# An antibody Fv against the response regulatory domain of LytR

The target was the response regulatory domain of the *Staphylococcus aureus* transcriptional regulatory protein LytR: KALIIDDEPLARNELTYLLNEIGGFEEINEAENVKETLEALLINQYDIIFLDVNLMDENGIELGAKIQKMKEPPAIIFATAHDQYAVQAFELNATDYILKPFGQKRIEQAVNKVR

The starting binder was an antibody Fv: VH: EVQLVESGGGLVQPGGSLRLSCAASGFTIRIFYMNWVRQAPGKGLEWVGEIYKGNSTPTTHYAESVKGRFTISRDDSKNSLYLQMNSLKTEDTAVYYCARLFDYGVGRFSEDFNVNPWGQGTTVTVSS VL: DIVMTQTPLSLSVTPGQPASISCKSSQSLLSSFGLTLLNWVLQKPGQSPQRLIYEASNRASGVPDRFSGSGSGTDFTLKISRVEAEDVGVYYCMQVLRRVTFGQGTKLEIK

This is the structural model for those sequences.
């Protein structure tokens, strides 16, 4: 079960397409902001979340930090257009940090770190 | 051929309810974001809401003017999109279109979606 | 929401003459994938809207080459090099970077 967190429909659409090509996902949910992300986490248990750093009203690194404080946090894979946050992602123990635009092999490599 | 056909419009009194349908053919609506757009008489296009592609409980979003009153849903077995309109107001009078406003869902940057799939529209009149 | 502002709102053109429509967005339409997600749509009298331009400058299939789109960031222009009678209608810019929003529309008429 995966959650994609990005405020751009293009990004969520491309990632969903690639995840379906890779396979192994029971369900893929989407959120466009912090509020929807927190609501989804209250309702569902996710194995992996894909998190954009540049959300409209909040820094995705800060959201990632909140998620890592959960009792059983999902694996966090950052998916973003910018490389300047990689150190911060590492400090959060993120599973991976992926640059847009997405490549299928790179996404599969990141997903396999969770399997 | 890609096609969207709206139906269910009509005359309704303020406070009433109406359900619009949109039948899709030539493509599978579950794998695209789908939208409702309306146009009041003599006015421009106004986005009403969207339903996300994918799974059993896709996210929906609504324009502030209709939030809490309108509900978008989808029946994947019928390849159909719906707009349930409750507590209708005279300012909801418009032609309602269903539309696929962007086509990134079939492969990355695919150019196979070279049509503009808007329906012909269905007219809703809210009047005493 | 991203606000889209069109100018002019009405345009009357002699056939064969050029026309230009401006659209400004309240924030950049450059996606995180490097694409500019601005479309132009034409609604001819009595018809449903149809896409003319996608990604700011690409003509949709079947659109004559007298239509051209340009611009980046927040400023966009649709140009018609030689207006014909069939070009009459209302032109909208719209963004698909986030939740869809439309400009107010520009009505094009023939003098």
């Amino acid at each position: 079960k995966a959650l994609i967190i990005d405020d751009e429909p293009l990004a969520r659409n491309e990632l969903t397409y690639l995840l379906n090509e890779i396979g192994g996902f029971e369900e893929i949910n989407e959120a466009e902001n912090v509020k929807e992300t927190l609501e989804a986490l209250l309702i569902n248990q996710y194995d992996i979340i894909f998190l954009d750093v540049n959300l409209m009203d909040e820094n995705g690194i800060e959201l990632g930090a909140k998620i890592q404080k959960m009792k059983e946090p999902p694996a966090i894979i950052f998916a973003t257009a910018h490389d300047q946050y990689a150190v911060q992602a590492f400090e959060l123990n993120a599973t991976d940090y992926i640059l847009k635009p997405f490549g299928q092999k790179r996404i599969e490599q990141a997903v396999n770190k969770v399997r | 051929e890609v096609q969207l056909v709206e139906s269910g419009g009509g005359l309704v009194q303020p406070g009433g309810s109406l359900r619009l349908s949109c039948a899709a053919s030539g493509f599978t609506i579950r794998i695209f974001y789908m939208n409702w757009v309306r146009q009041a008489p003599g006015k421009g296009l106004e986005w009403v809401g969207e339903i996300y592609k994918g799974n059993s409980t896709p996210t929906t979003h609504y324009a502030e003017s209709v939030k809490g009153r309108f509900t978008i849903s989808r029946d994947d077995s019928k390849n159909s999109l719906y707009l349930q309109m409750n507590s209708l107001k005279t300012e909801d009078t418009a032609v309602y279109y269903c539309a696929r406003l962007f086509d990134y869902g079939v492969g990355r940057f695919s150019e196979d979606f070279n049509v503009n799939p808007w329906g012909q529209g269905t007219t809703v009149t809210v009047s005493s | 929401d991203i606000v889209m502002t069109q100018t002019p709102l009405s345009l009357s053109v002699t056939p064969g003459q050029p026309a230009s429509i401006s659209c400004k967005s309240s924030q950049s339409l450059l996606s995180s994938f490097g694409l500019t997600l601005l479309n132009w749509v034409l609604q001819k009298p009595g018809q449903s809207p149809q896409r003319l331009i996608y990604e700011a400058s690409n003509r949709a299939s079947g659109v004559p080459d007298r239509f051209s789109g340009s611009g980046s960031g927040t400023d966009f222009t649709l140009k018609i090099s030689r207006v014909e009678a069939e070009d009459v209608g209302v032109y909208y810019c719209m963004q698909v970077l986030r939740r869809v929003t439309f400009g107010q529309g520009t009505k094009l008429e023939i003098k």

Residues are numbered sequentially along each chain, not by an antibody convention. All structures and binding outcomes described here were computed, not measured.

The site centred on the target helix bearing Pro9 through Tyr17. On one side, target Leu10, Ala11, Pro101 and Phe102 formed a nonpolar patch, bordered by Glu8, Glu14 and Lys100, that faced the light chain. On the other, target Arg12 and the acidic Glu30, Glu32 and Glu36 faced the heavy chain. Each candidate was built on and compared with the best design so far, the incumbent, and its changes were carried forward only if it did better.

## Light-chain CDR-L1 and the nonpolar patch

With light-chain p.Phe33Met introduced, predicted affinity rose. Like phenylalanine, methionine lay against target Leu10, Ala11, Glu14, Lys100, Pro101 and Phe102, and light-chain Ser31 gained a hydrogen bond to target Glu8. The flexible side chain may have fitted the same surface more comfortably. This candidate became the incumbent.

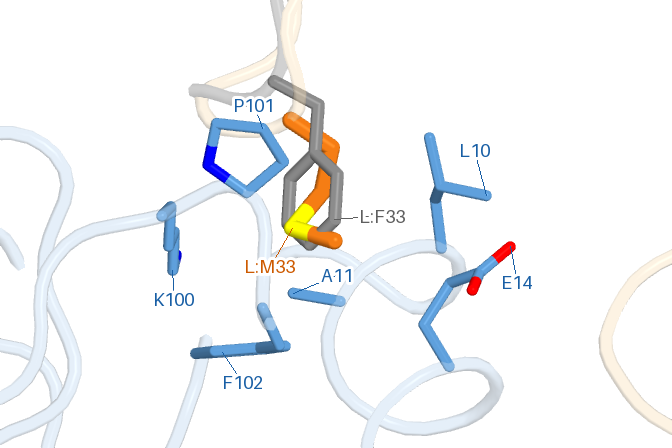
Light-chain p.Phe33Met, with the old side chain in gray, the new in orange, and target Leu10, Ala11, Glu14, Lys100, Pro101 and Phe102 in blue. Dashes in these pictures mark polar contacts in a single prediction; the description keeps to bonds found in a majority of the models.

In the calculations, light-chain p.Met33Tyr appeared to be neutral. Tyrosine covered most of the patch but missed target Leu10, and the light-chain Ser31 hydrogen bond disappeared. New heavy-chain contacts with target Glu14 and Asn29 may have compensated. Methionine stayed.

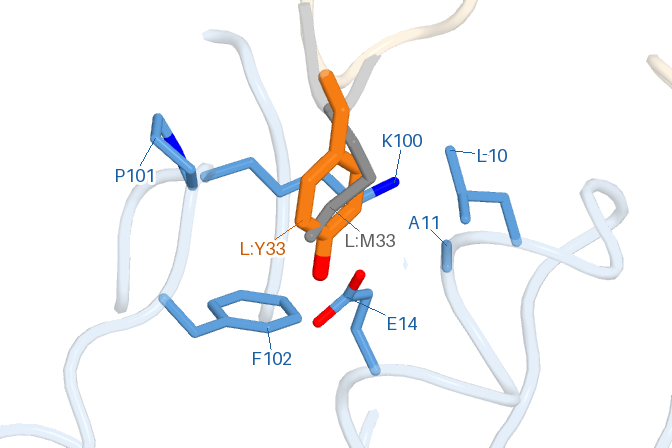
Light-chain p.Met33Tyr beside target Leu10, Glu14 and Phe102.

The light-chain p.Met33Gly variant, set against the incumbent, was predicted to be a weaker binder. Glycine gave up the whole patch and only grazed target Glu8, suggesting that the position needed a side chain to cover the nonpolar surface.

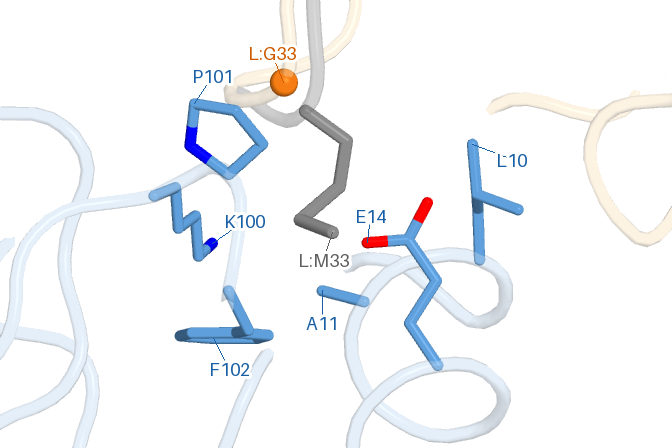
Light-chain p.Met33Gly with target Leu10, Ala11 and Pro101.

## Around target Glu8 and Glu14

In the event of heavy-chain p.Arg108Lys + light-chain p.Ser32Val, affinity was expected to decrease sharply. The arginine had formed a salt bridge with target Glu14, and the serine had hydrogen-bonded to target Glu8 and Lys100. The new binder could not be placed reliably. Valine lacks serine's hydroxyl, a plausible cause, but neither change was tested alone.

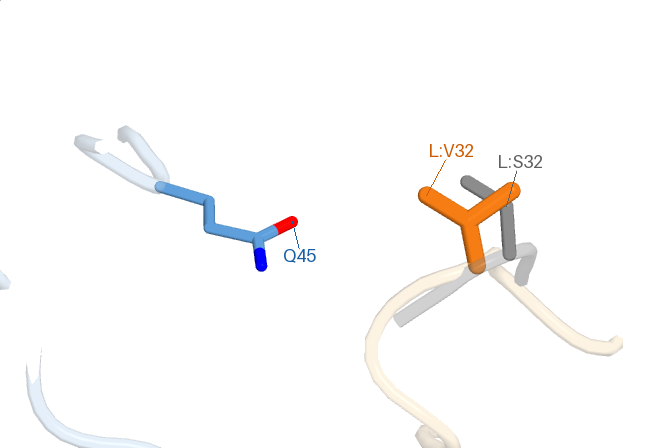
Light-chain p.Ser32Val with target Gln45, the old binder overlaid on the new pose.

With light-chain p.Ser31Ile introduced, computed affinity fell steeply. Serine had hydrogen-bonded to target Glu8, whereas isoleucine yielded no trustworthy model of the complex. The tyrosine candidate had lost that bond without a net penalty, so the bulk of a branched, nonpolar side chain probably mattered too.

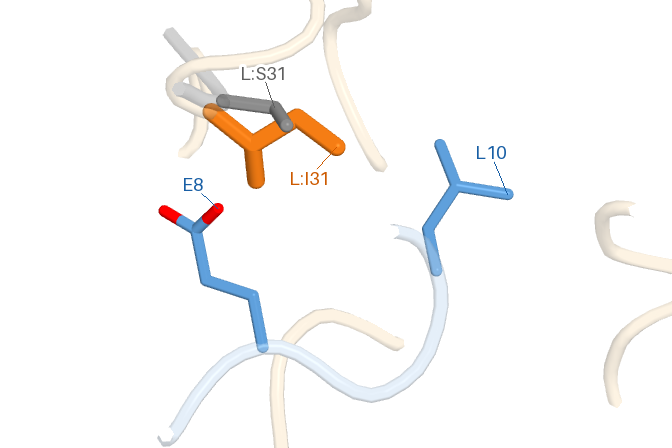
Light-chain p.Ser31Ile with target Glu8 and Leu10.

As modelled, heavy-chain p.Thr59Arg + light-chain p.Ser31Asp appeared to compromise binding. In CDR-H2, threonine had only brushed target Glu36, while arginine formed salt bridges with Glu36 and Glu39. Aspartate, however, replaced the hydrogen bond to target Glu8 with a nearby negative charge, and light-chain Met33 and Leu35 lost contact with target Leu10. The disturbance in CDR-L1 may have outweighed the new bridges.

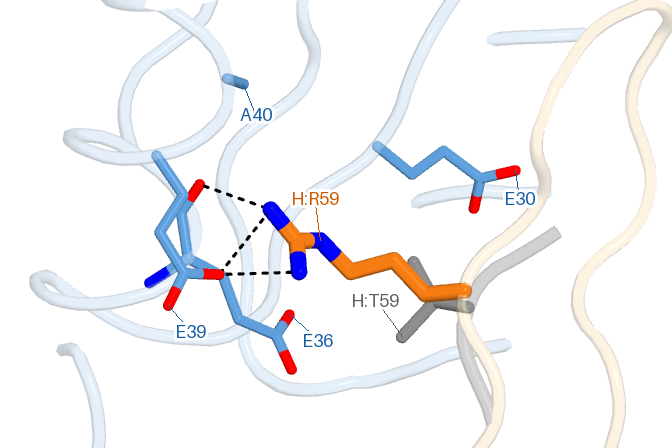
Heavy-chain p.Thr59Arg with target Glu30, Glu36, Glu39 and Ala40.

The light-chain p.Met33Asp variant was predicted to be a far weaker binder than the incumbent. Methionine had spanned the nonpolar patch, but with aspartate no dependable binding arrangement emerged. A short, charged side chain was presumably costly to bury there, especially beside target Glu14.

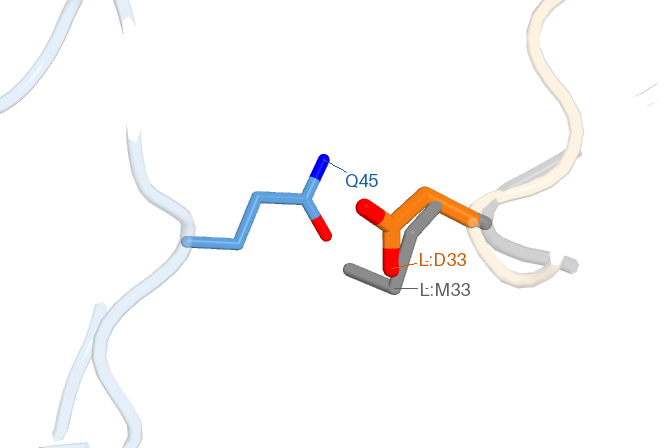
Light-chain p.Met33Asp with target Gln45, the old binder superimposed on the new pose.

In the event of light-chain p.Leu97Lys, affinity was expected to stay put. In CDR-L3, lysine rested against target Glu8 as leucine had, and the opposite charges formed no salt bridge. Leucine was retained.

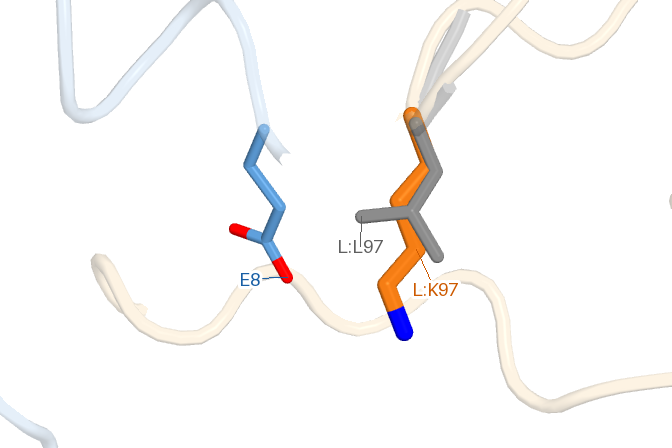
Light-chain p.Leu97Lys beside target Glu8.

With light-chain p.Met33Gln introduced, predicted affinity fell. Glutamine still reached target Leu10, Glu14, Pro101 and Phe102 but lost Ala11 and Lys100. Because it resembles methionine in length, the result suggested that nonpolar character mattered as well as reach.

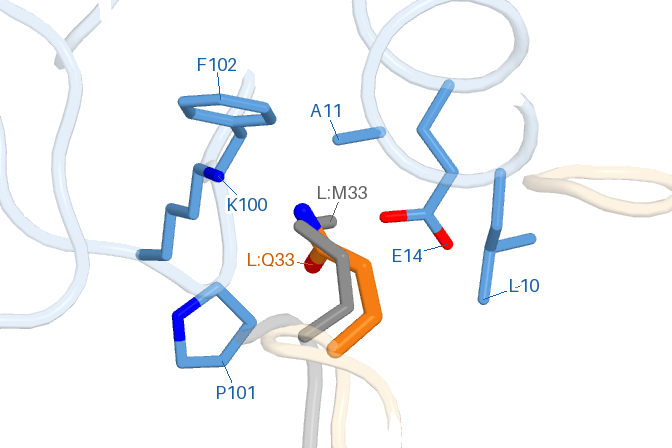
Light-chain p.Met33Gln with target Leu10, Ala11 and Lys100.

In the models, heavy-chain p.Tyr52Lys + light-chain p.Met33Glu appeared to weaken binding. In CDR-H2, lysine exchanged tyrosine's hydrogen bonds to target Arg12 and Glu32 for salt bridges to Glu32 and Glu36, while approaching the positive Arg12. Glutamate kept contact with target Lys100 and Pro101 but left much of the patch and sat near the negative Glu14. That mismatch fitted the earlier results at light-chain position 33, although the lysine's share remained unknown.

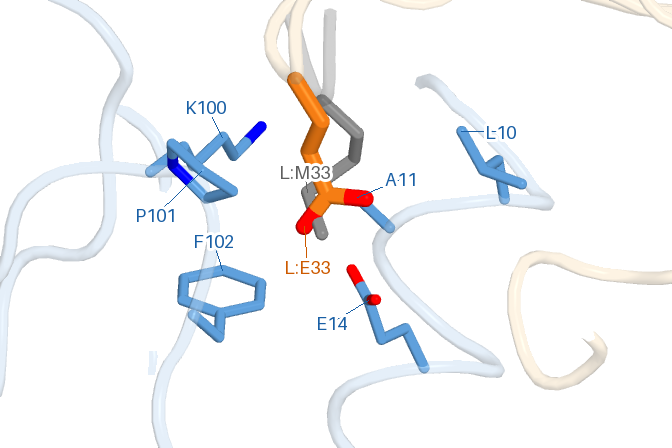
Light-chain p.Met33Glu with target Glu14, Lys100 and Pro101.

## The heavy-chain loops and both flanks of the helix

The heavy-chain p.Tyr104Asp variant, set against the incumbent, was computed to be a roughly equivalent binder. In CDR-H3, tyrosine had leaned on target Leu10 and Asn13, whereas aspartate scarcely reached Asn13. Either those contacts contributed little, or new hydrogen bonds from heavy-chain Ser56 to target Glu27 and Asn29 offset them. Tyrosine stayed.

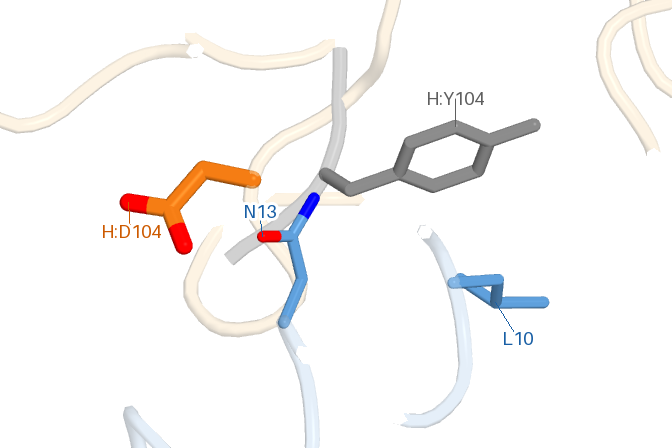
Heavy-chain p.Tyr104Asp with target Leu10 and Asn13.

In the event of heavy-chain p.Tyr33Asp, affinity was expected to increase. This CDR-H1 tyrosine had touched target Pro9 and hydrogen-bonded to Arg12 and Glu30. Aspartate lost those interactions and placed a like charge near Glu30, so the contacts did not explain the gain. The candidate became the incumbent.

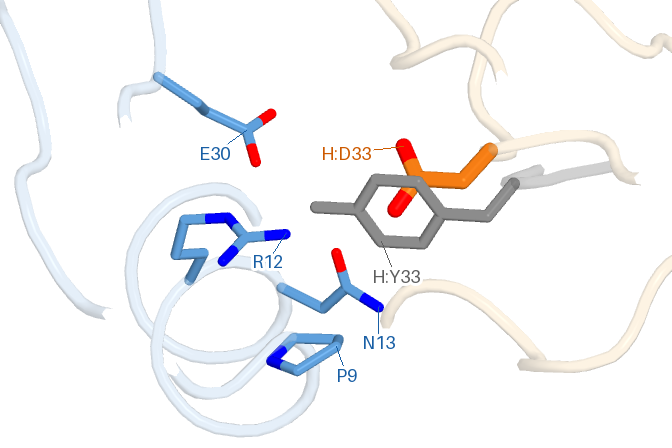
Heavy-chain p.Tyr33Asp with target Pro9, Arg12, Asn13 and Glu30.

With heavy-chain p.Tyr104Val + light-chain p.Met33Lys introduced, modelled affinity fell sharply. In the incumbent, the tyrosine had touched target Tyr17 and the methionine had covered the patch; the candidate's position on the target was uncertain. A charge on the nonpolar patch, near target Lys100, seemed the likelier cause, since heavy-chain position 104 had already tolerated aspartate.

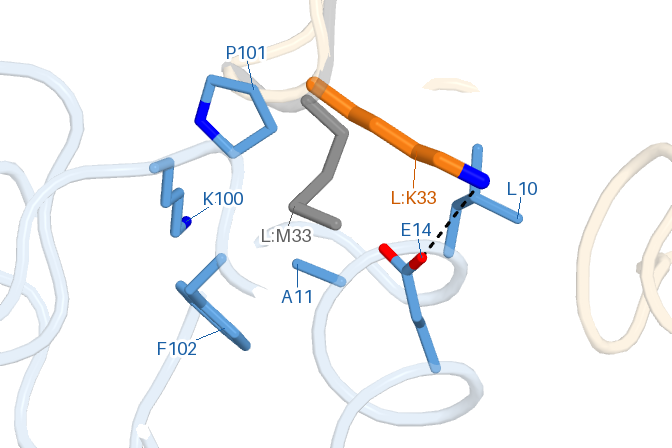
Light-chain p.Met33Lys with target Leu10, Glu14 and Lys100.

By computation, heavy-chain p.Asp33Tyr + p.Tyr52Arg appeared to boost binding slightly. The restored tyrosine regained target Pro9 and its hydrogen bonds to Arg12 and Glu30. At position 52, arginine traded hydrogen bonds to target Arg12 and Glu32 for salt bridges to Glu32 and Glu36, despite lying near Arg12. Because the first change undid an earlier gain, this design differed from the incumbent before that gain only by arginine, which pointed to arginine as the source of the benefit. Both changes were carried forward.

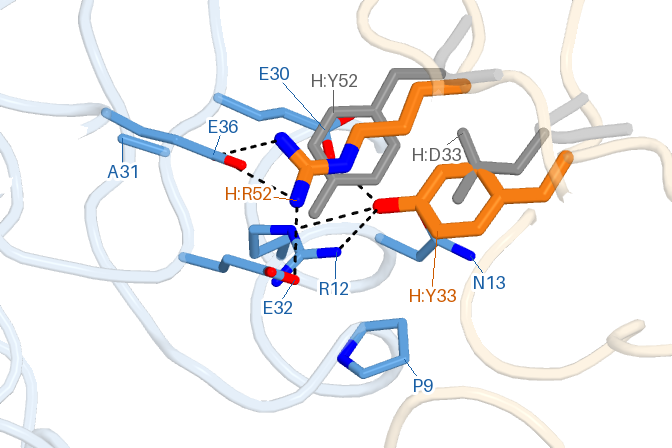
Heavy-chain p.Asp33Tyr + p.Tyr52Arg with target Pro9, Arg12, Glu30, Glu32 and Glu36.

The heavy-chain p.Lys53Leu + p.Gly54Ile variant was predicted to be a slightly weaker binder than the incumbent. Lysine had hydrogen-bonded to target Asn13 and formed a salt bridge with Glu30, while leucine made no lasting contact. Isoleucine, unlike glycine, reached target Thr16, Ile28 and Glu30, and heavy-chain Arg52 took over lysine's partners. These gains apparently fell just short of repaying the losses, which included the contact between heavy-chain Tyr33 and target Pro9.

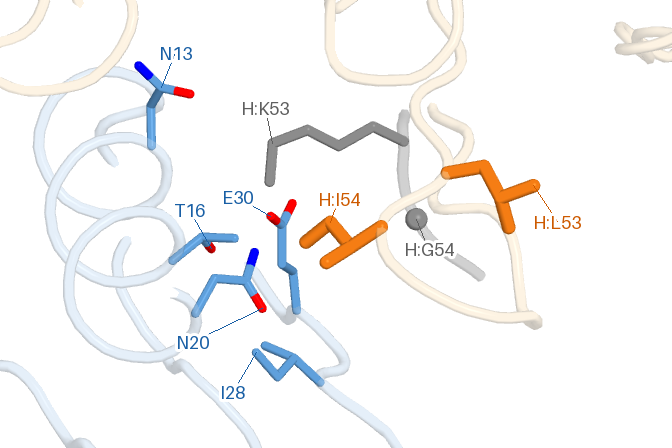
Heavy-chain p.Lys53Leu + p.Gly54Ile with target Asn13, Thr16, Ile28 and Glu30.

In the event of heavy-chain p.Asn55Ser + light-chain p.Met33Asp, affinity was expected to decrease. Neither asparagine nor serine engaged the target consistently. Aspartate retained only target Lys100 from methionine's footprint and brought its charge near Glu14. Having been unfavorable alone, it probably accounted for this loss too.

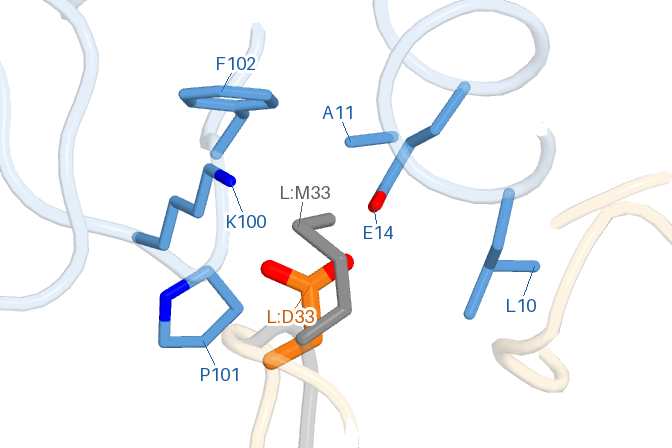
Light-chain p.Met33Asp with target Leu10, Glu14 and Lys100.

## Heavy-chain CDR-H3

With heavy-chain p.Arg108Tyr introduced, predicted affinity held steady. In this incumbent, arginine had only skimmed target Tyr17; tyrosine settled against Tyr17 and Asn20 and hydrogen-bonded to the latter. Loss of the salt bridge between heavy-chain Lys53 and target Glu30 may have cancelled any benefit. Arginine stayed.

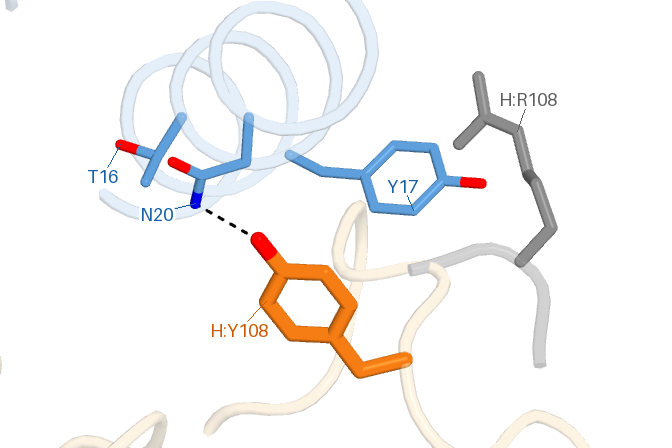
Heavy-chain p.Arg108Tyr with target Thr16, Tyr17 and Asn20, the old binder overlaid on the new pose.

In the calculations, heavy-chain p.Val106Pro appeared to boost binding. Valine had touched target Asn13, whereas proline made no persistent contact, and light-chain Ser31 recovered its hydrogen bond to target Glu8. Proline restricts the backbone and may have steadied the loop, but its own contacts offered no explanation. The change was kept.

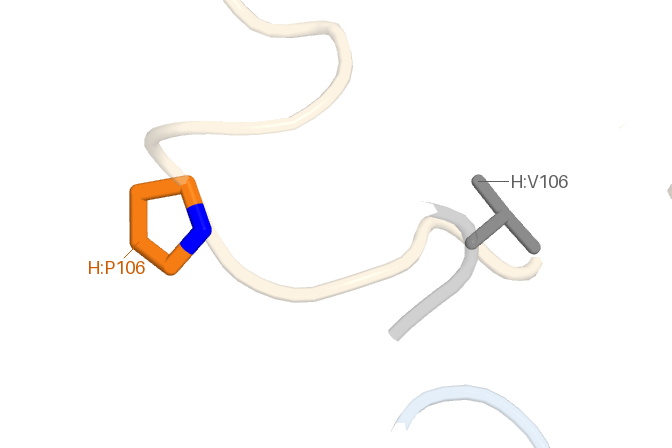
Heavy-chain p.Val106Pro, the old binder overlaid on the new pose, with no target residue near enough to draw.

## The whole interface

That last candidate was the best design overall: VH: EVQLVESGGGLVQPGGSLRLSCAASGFTIRIFYMNWVRQAPGKGLEWVGEIRKGNSTPTTHYAESVKGRFTISRDDSKNSLYLQMNSLKTEDTAVYYCARLFDYGPGRFSEDFNVNPWGQGTTVTVSS VL: DIVMTQTPLSLSVTPGQPASISCKSSQSLLSSMGLTLLNWVLQKPGQSPQRLIYEASNRASGVPDRFSGSGSGTDFTLKISRVEAEDVGVYYCMQVLRRVTFGQGTKLEIK

It differed from the start by light-chain p.Phe33Met and heavy-chain p.Tyr52Arg + p.Val106Pro. It was predicted to bind far better than the starting Fv, with moderate confidence in the modelled interface.

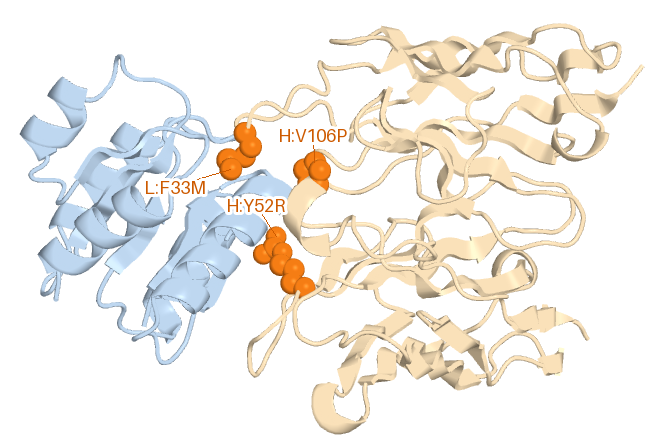
The final complex, with the target in pale blue, the binder in pale orange, and side chains that differ from the start as orange spheres.

On the light-chain side, the predictions favored a large, uncharged, mostly nonpolar residue at position 33 over target Leu10, Ala11, Pro101 and Phe102. Methionine served well and tyrosine about equally, while glycine, glutamine and every candidate with a charge there fared worse. They also favored small hydroxyl-bearing residues facing target Glu8: light-chain Ser31 and Ser32 were best left alone, although the evidence for Ser32 came from a paired change. Candidates with branched or acidic replacements at these serines lost ground.

On the heavy-chain side, the predictions favored arginine at position 52 to reach target Glu32 and Glu36, and proline at position 106, possibly for loop shape. Heavy-chain Tyr33 and Lys53 engaged target Glu30, though the tyrosine was not essential, since aspartate had outperformed it alongside Tyr52. Light-chain Arg98 and Arg99 formed salt bridges with target Asp7 and Glu32 but were never varied. Single changes at heavy-chain positions 104 and 108 and light-chain position 97 made little difference. Overall, the predictions favored covering the nonpolar patch, keeping charge out of it, and directing positive charge toward target Glu32 and Glu36.